A minibinder against a Chitinophaga AraC/XylS-type helix-turn-helix protein

The target is an HTH araC/xylS-type domain-containing protein from an unclassified Chitinophaga, possibly a single domain of it: MKKNNNKNSSITLNTSLQAWKKIEEIKELIDEQHKHNNYHLTIRELSLKFFMSKSLITKTFRLRYHTSVHQYIIQQKMEYAKILLLNNREQSITKIAEKLGYSLSSNFTRDFKKHTGNLPLQFSKRAFLSNTSDY

The starting design is a helical minibinder of 76 residues: MTREEIYRYMVNPPDEVMERLLAYIQSAGDLEEVLRELEELKAEMKRQGFSKEQREVIEVLIEMTKEAIKERRRAQ

Folding the sequences together gives this model.
């Protein structure tokens, strides 16, 4: 059996040096949370899935995207929350919070106001009035 | 290209530059020498007055290189 070229083997084994590409994949996973119903992402789970240390994930993500992984996860949840609120006919604020992985709806309400400038009910009311008054 | 232009890229490199730096490090035969070069660059940036935030890129490259050295030793 012929030994592999050590140079090629070394290149394929340096997973920490692939961090820049892997962090793009992590961002895509966060962007698609709603498609995979995956609202409980943690840095620990990302570390295990992508074979990156928690330190490298934290530093590389902040370096490339100018925000923390945690803040970015919340931001993407809030963008999807807007969509859920626009479909307001059958969903309570408590149910939306639960769907997005919040154990306390008050934490969801605070994050939503921080992200949009409005409480969820205020946002829903403004969006509804805007849609019905396309005059 | 001036030394100030090199430091500016190190402070906030475009993605293409970062990818080229990582490819260079990945292809290097002597990761310990690369690590020494990165540590020397960091020390010079500190002497030139670059802040901790401005040195974050070089710090991440150093950490990646240290972990790559550990990975190579474990694979042996």
């Amino acid at each position: 059996m012929k030994k592999n070229n050590n140079k090629n083997s070394s290149i394929t084994l340096n997973t920490s040096l692939q961090a820049w590409k892997k962090i793009e994949e992590i961002k895509e996973l966060i962007d698609e949370q709603h498609k995979h119903n995956n609202y409980h992402l943690t840095i620990r789970e990302l570390s295990l899935k992508f074979f990156m240390s928690k330190s490298l994930i934290t530093k590389t993500f902040r370096l490339r995207y100018h925000t923390s992984v945690h803040q970015y996860i919340i931001q993407q949840k809030m963008e999807y929350a807007k969509i859920l609120l626009l479909n307001n006919r059958e969903q309570s604020i408590t149910k939306i919070a639960e769907k997005l992985g919040y154990s306390l709806s008050s934490n969801f309400t605070r994050d939503f106001k921080k992200h949009t400038g409005n409480l969820p009910l205020q946002f829903s009311k403004r969006a509804f009035l805007s849609n019905t008054s396309d005059y | 290209m001036t030394r100030e232009e090199i430091y500016r890229y190190m402070v906030n490199p475009p993605d293409e530059v970062m990818e080229r730096l990582l490819a260079y490090i990945q292809s290097a035969g002597d990761l310990e020498e690369v690590l020494r070069e990165l540590e020397e660059l960091k020390a010079e940036m500190k002497r030139q007055g670059f802040s901790k935030e401005q040195r974050e890129v070089i710090e991440v490259l150093i950490e990646m290189t240290k972990e790559a050295i550990k990975e190579r030793r474990r694979a042996q």

The site has two parts. One is the target's helical stretch from Asn14 to Trp20, where Leu17 and Trp20 offer nonpolar surface and Thr15 and Ser16 offer hydrogen bonds. The other runs from Ser55 to Arg64 and mixes leucines with basic side chains. The binder's second helix lies against the target's Leu17, Trp20 and Arg64, while its fourth helix spans both parts.

All structures and binding effects described here are predicted by computation, and none is an experimental result. Each variant is made from, and compared with, the best design so far, called the parent sequence.

The first variant carries Ala68→Tyr and Glu71→Ser, both in the fourth helix. The modelled interface deteriorates. Tyr68 keeps alanine's contacts with the target's Ser16 and Leu17 and adds Thr15, and the binder's Gln26 gains a hydrogen bond to the target's Gln18. However, Glu71 had hydrogen-bonded to both backbone and side chains of the target's Thr15 and Ser16, and serine makes no steady contact. That loss probably outweighs the gains, and the parent sequence stays.

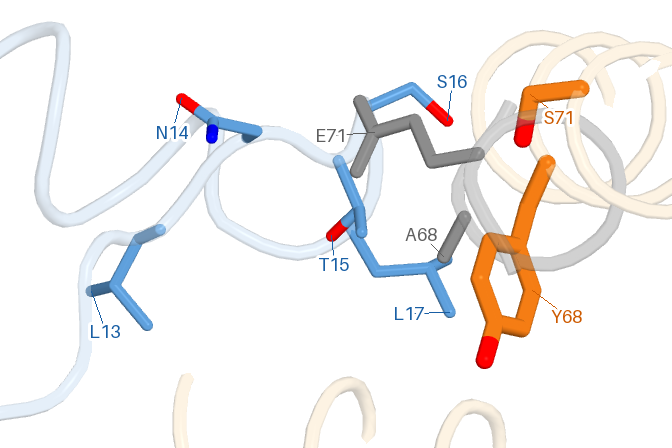
Ala68→Tyr and Glu71→Ser near the target's Leu13 to Leu17, with old side chains in gray, new ones in orange and target residues in blue. Here and below, any dashes link polar atoms that lie close in one sampled model; some don't hold up in repeat predictions, and the text doesn't count them.

With Glu19→Phe and Leu22→Val in the second helix, the modelled interface deteriorates sharply, and both edits are dropped. Leu22 packed against the target's Trp20, which Glu19 only grazed. The variant has no reliable placement on the target, so its contacts cannot be read, but a shorter valine may leave the indole ring poorly covered.

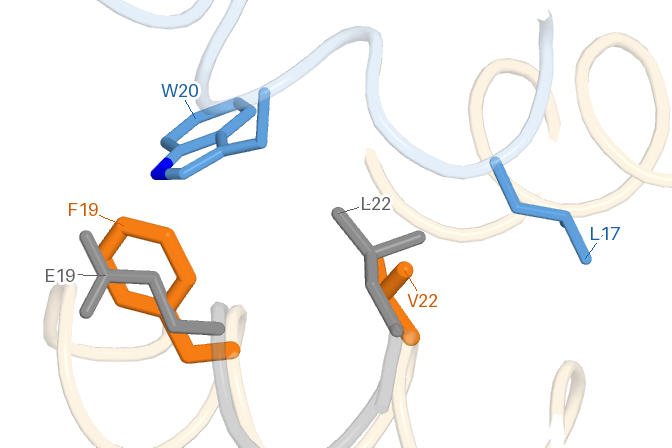
Leu22→Val and Glu19→Phe beside the target's Leu17 and Trp20.

Pro14→Thr, in a loop, is paired with Glu53→Arg, in the fourth helix. The modelled interface improves. Neither position touches the target steadily before or after, so the contacts do not explain the gain. Both edits enter the parent sequence.

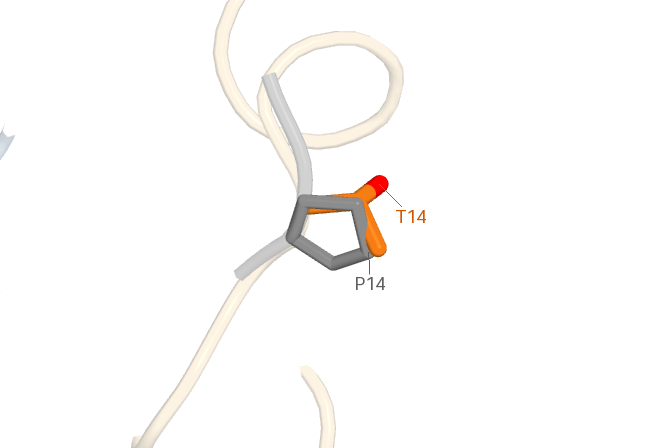
Pro14→Thr, with no target residue close enough to be drawn.

Combining Leu22→Lys, Leu31→Tyr and Ala68→Leu makes the modelled interface deteriorate badly. No dependable binding geometry emerges, and the edits are discarded. Lysine puts a charge where leucine lay on the target's Trp20, and Leu68 may crowd the close approach of alanine to the target's Asn14, Ser16 and Leu17. Leu31, in the third helix, had no steady target contact.

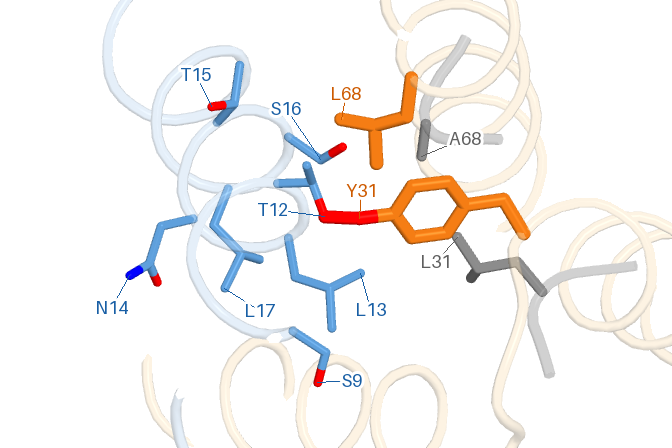
Ala68→Leu and Leu31→Tyr, with the target's Ser9 and Thr12 to Leu17.

Asp15→Glu, Val57→Leu and Glu67→Arg come next, and the modelled interface deteriorates greatly. In the parent sequence, which is retained, Asp15 forms a salt bridge with the target's Arg64, Val57 rests on its Leu63, and Glu67 brushes its Ser16 and Leu56. The variant cannot be placed with confidence. Its added length at 15 and 57 could spoil the fit, as could the charge reversal at 67 near a basic surface.

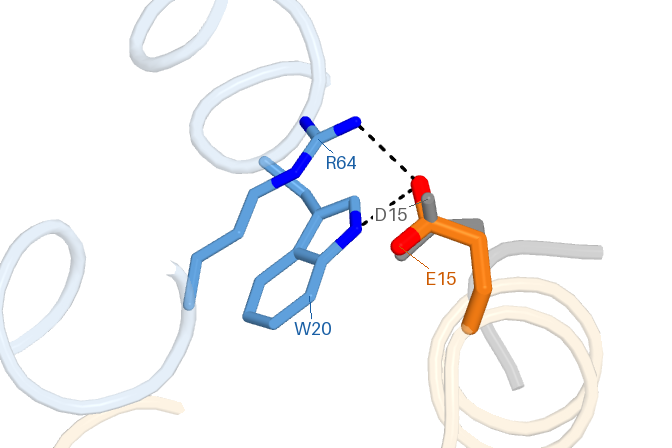
Asp15→Glu near the target's Trp20 and Arg64.

A variant with Asp15→Trp, Glu19→Tyr and Thr65→Ile also shows a severe deterioration of the modelled interface and is set aside. Its position on the target is uncertain. Tryptophan cannot replace the salt bridge from Asp15 to the target's Arg64, while the other two edits add bulk at positions that only skimmed the target's Trp20 and Leu17.

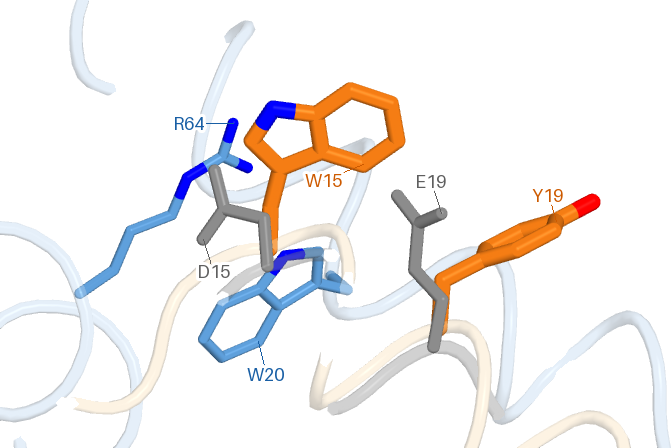
Asp15→Trp and Glu19→Tyr near the target's Trp20 and Arg64.

When Glu63→Arg joins Glu67→Val, the modelled interface deteriorates steeply, and neither is kept. Glu63 had paired with the target's Lys59, hydrogen-bonded to Ser55 and lain against Leu56, whereas Glu67 was peripheral. Arginine would face Lys59 with a like charge, a plausible reason why no settled arrangement is found.

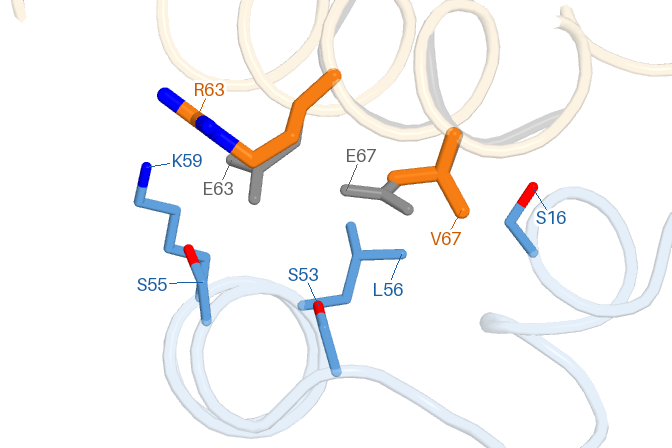
Glu63→Arg and Glu67→Val, with the variant laid onto the earlier design's pose, near the target's Ser16, Ser53, Ser55, Leu56 and Lys59.

Gln48→Lys, Glu56→Met and Val57→Ala together improve the modelled interface. Glu56 hardly reached the target's Leu63, but Met56 packs against both that leucine and Arg62. A flexible, nonpolar side chain suits such a surface, since arginine has a hydrocarbon stem of its own. The binder's Ala57 preserves valine's contact with Leu63, and position 48 remains clear of the target. Methionine is the likeliest contributor, though it is not tested alone. All three edits pass into the parent sequence.

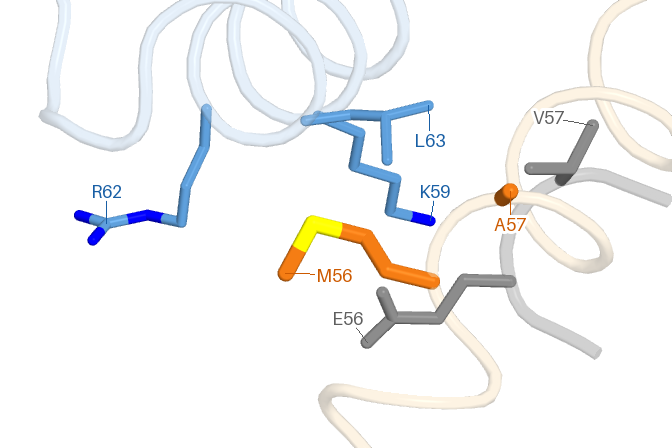
Glu56→Met and Val57→Ala beside the target's Lys59, Arg62 and Leu63.

The edits Asp15→Ser, Glu19→Leu and Met64→Phe cause the modelled interface to deteriorate markedly, and they are abandoned. The variant has no trustworthy position. Serine gives up the charge with which Asp15 met the target's Arg64, and may lose a hydrogen bond to Trp20 that the parent sequence now shows. A rigid phenyl ring may also fit poorly where Met64 lay between the target's Ala19 and Leu56.

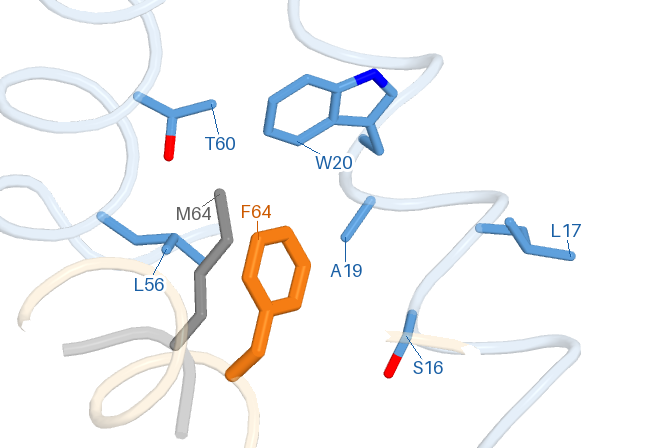
Met64→Phe among the target's Ser16, Leu17, Ala19, Trp20, Leu56 and Thr60.

With Leu22→Tyr and Arg72→Ala, the modelled interface deteriorates, so the parent sequence stands. Tyr22 still packs on the target's Trp20, and Ala72 grazes its Leu13, where arginine had no steady contact. The telling change is at the binder's unedited Met64, which loses the target's Ser16, Ala19 and Leu56 and meets Leu17 instead. The larger ring may shift how the whole binder sits.

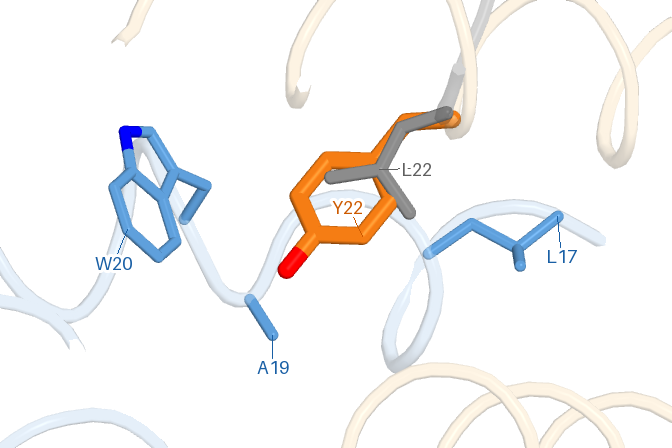
Leu22→Tyr beside the target's Leu17, Ala19 and Trp20.

Leu21→Val and Thr65→Val yield a modelled interface that improves, and both are adopted into the parent sequence. Position 21 has no steady target contact either way, while Val65, with a methyl in place of threonine's hydroxyl, lightly touches the target's Leu17. The binder's Val60 gains packing against the target's Thr60, although the backbone hydrogen bonds from binder residues 64 and 68 to the target's Ser16 disappear. A small reseating may be responsible, but these mixed changes do not clearly explain the gain.

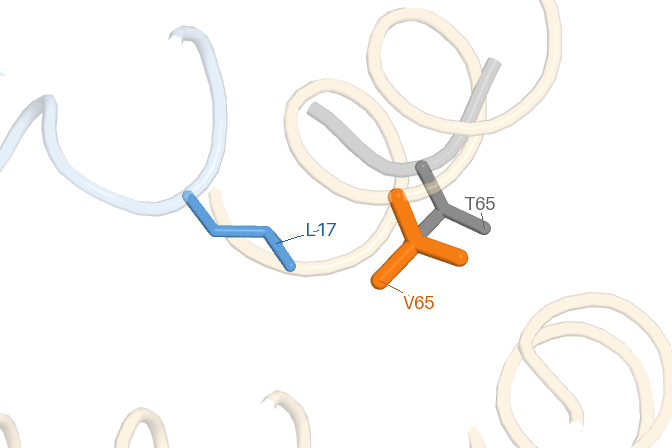
Thr65→Val near the target's Leu17.

Under Glu19→Arg, Leu31→Ile and Val60→Trp, the modelled interface deteriorates heavily. Trp60 keeps valine's contacts with the target's Lys59, Thr60 and Leu63, reaches Trp20 and hydrogen-bonds to Thr60. Yet the binder's Ile25, Glu63 and Met64 lose their packing on the target's Leu17, Leu56 and Ala19, respectively, and positions 19 and 31 lose their faint contacts. The bulky ring seems to act as a wedge, gaining locally while loosening its surroundings. The edits are not kept.

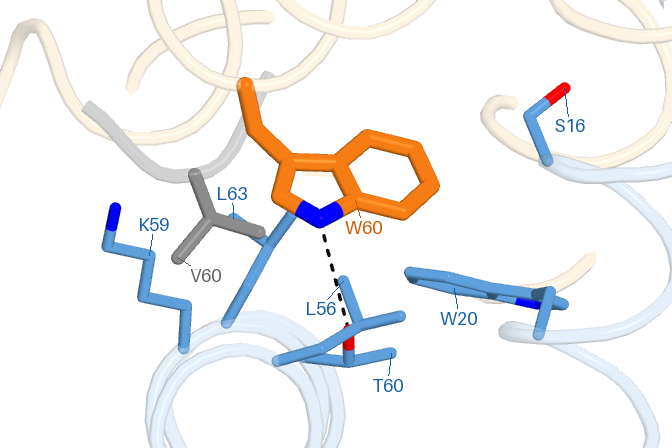
Val60→Trp among the target's Ser16, Trp20, Leu56, Lys59, Thr60 and Leu63.

For Val60→Ile with Glu71→Arg, the deterioration of the modelled interface is again large, and the parent sequence is unchanged. No convincing complex is predicted. Isoleucine adds bulk against the target's Lys59, Thr60 and Leu63, and arginine cannot accept hydrogen bonds as Glu71 did at the target's Ser16. Either could be responsible.

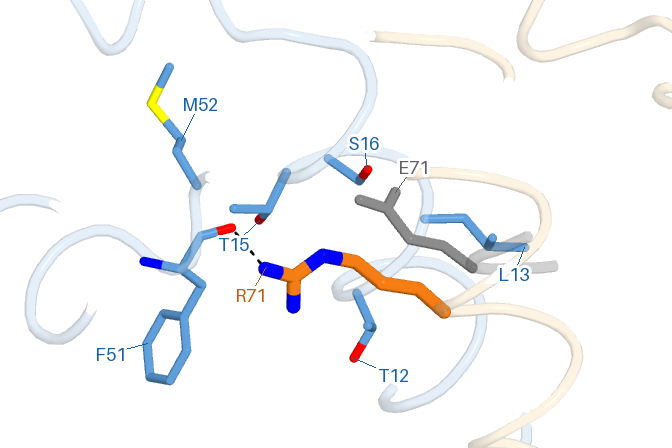
Glu71→Arg near the target's Thr12, Leu13, Thr15, Ser16, Phe51 and Met52.

Glu19→Met and Ala68→Asp make the modelled interface deteriorate strongly, and both are dropped. Asp68 leaves the target's Leu17 for Thr12, Thr15 and a hydrogen bond to Ser16, while Met19 only skims the target's Leu17, Trp20 and Lys21. The binder's Leu22 gains the target's Ser16 and Leu17, but its Ile25 and Gln26 lose Leu17, and its Glu67 loses a hydrogen bond to the target's Ser53. A charge beside the nonpolar Leu17 may push the binder into a less favorable position.

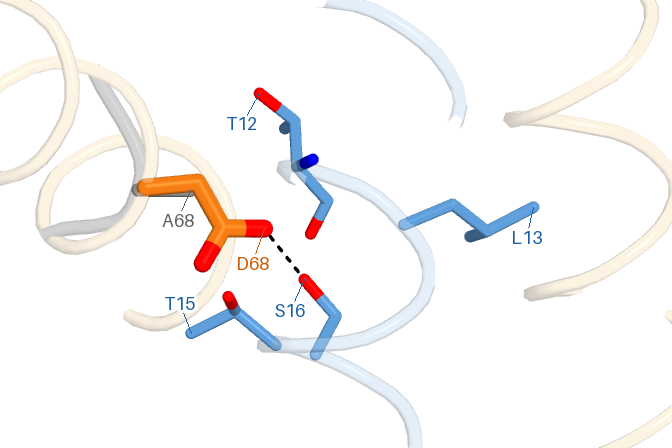
Ala68→Asp, with the old binder laid onto the new pose, near the target's Thr12, Leu13, Thr15 and Ser16.

Glu63→Asp with Met64→Asn gives a modelled interface that deteriorates drastically, with no reliable placement, and the pair is rejected. Aspartate retains the charge but may be too short to reach the target's Ser55 and Lys59. Asparagine puts a polar amide where methionine packed on the target's Ala19 and Leu56.

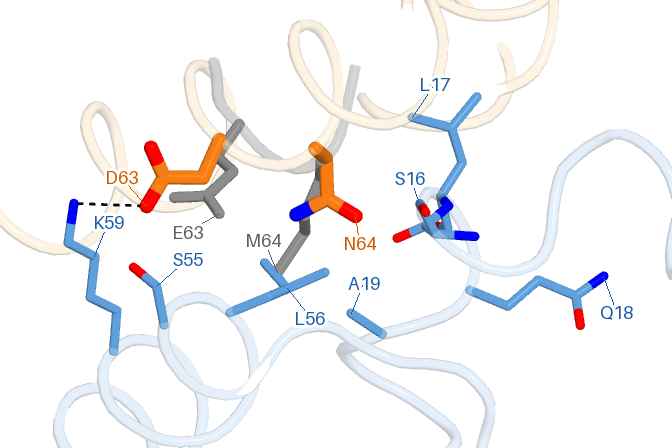
Met64→Asn and Glu63→Asp near the target's Ser16 to Ala19, Ser55, Leu56 and Lys59.

The same Glu63→Asp, now with Met64→Lys, also makes the modelled interface deteriorate sharply and is not carried forward. The placement is again uncertain. Lysine has roughly methionine's reach but brings a charge to the target's Ala19 and Leu56. Because both variants share Asp63, its cost cannot be separated from that of losing methionine.

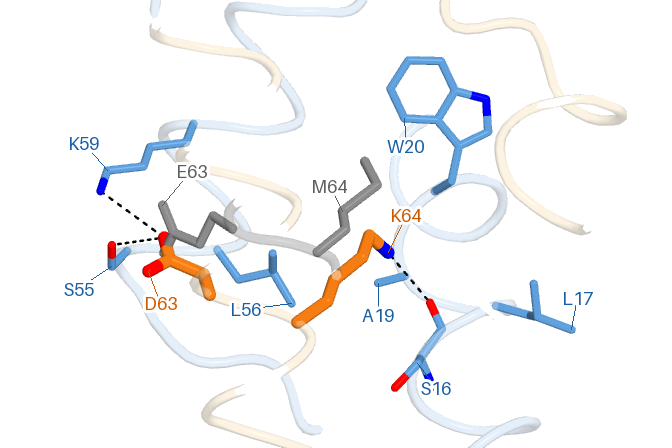
Met64→Lys and Glu63→Asp near the target's Ser16, Leu17, Ala19, Trp20, Ser55, Leu56 and Lys59.

Met56→Ile and Met64→Arg leave Glu63 intact, and the modelled interface deteriorates severely. The parent sequence is retained, as the variant finds no dependable position. Branched isoleucine may not reach the target's Arg62 and Leu63, and arginine is a poor chemical match for the target's Ala19 and Leu56.

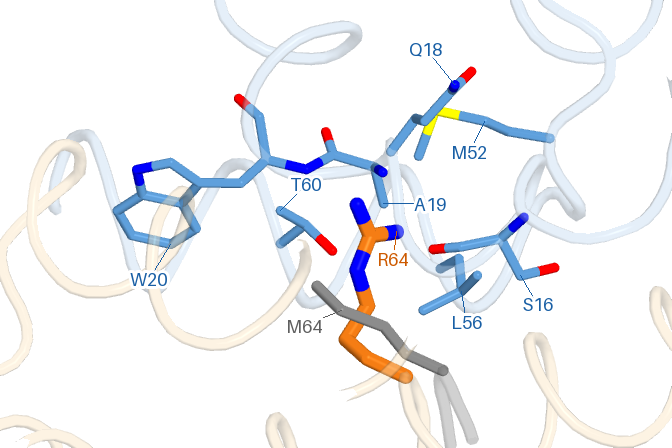
Met64→Arg, with the variant laid onto the earlier design's pose, near the target's Ser16, Gln18, Ala19, Trp20, Met52, Leu56 and Thr60.

With Ala57→Pro and Met64→Leu, the modelled interface deteriorates greatly, the placement is doubtful, and neither edit is kept. Leucine is nonpolar but shorter and more branched than the methionine that met the target's Ala19 and Leu56. Proline, however, may distort the fourth helix where alanine touched the target's Leu63, so leucine cannot be blamed on its own.

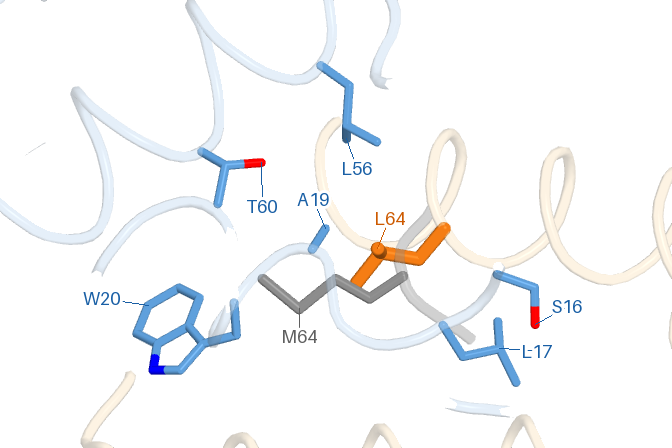
Met64→Leu among the target's Ser16, Leu17, Ala19, Trp20, Leu56 and Thr60.

The best design carries Pro14→Thr, Leu21→Val, Gln48→Lys, Glu53→Arg, Glu56→Met, Val57→Ala and Thr65→Val. Its modelled interface is confidently predicted and improves greatly on that of the starting design: MTREEIYRYMVNPTDEVMERVLAYIQSAGDLEEVLRELEELKAEMKRKGFSKRQRMAIEVLIEMVKEAIKERRRAQ

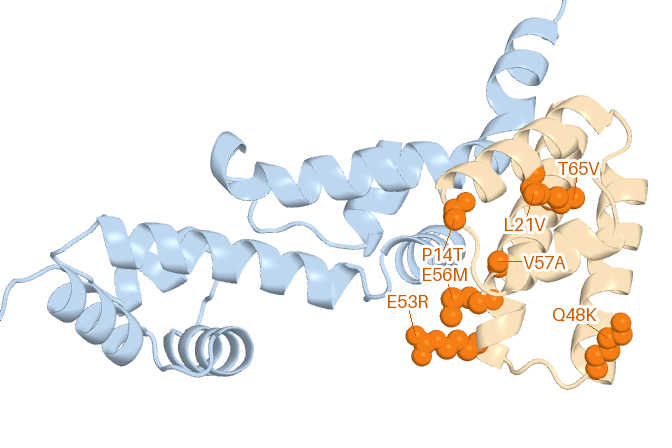
The final complex, with the target in pale blue, the binder in pale orange and side chains that differ from the start as orange spheres.

The predictions favor a binder that covers this target's nonpolar patches with closely fitted side chains. The binder's Met18 and Leu22 cover the target's Trp20, and its Ile25, Gln26 and small Ala68 surround Leu17. Along the fourth helix, flexible methionines suit position 56, against the target's Arg62 and Leu63, and position 64, against Ala19 and Leu56. Compact Ala57 and Val60 complete the packing on the target's Leu63.

Around this core, the predictions favor acidic binder residues of the right reach: Asp15 for the target's Arg64, Glu63 for Ser55 and Lys59, Glu67 for Ser53, and Glu71 for Ser16. They disfavor removing or reversing those charges, placing charge at binder positions 22, 64 or 68, adding bulk at 22, 60 or 68, and putting proline inside the fourth helix. Since the edits always came in groups, these preferences are inferences from recurring patterns. A new contact appears worthwhile only when the neighboring packing survives it.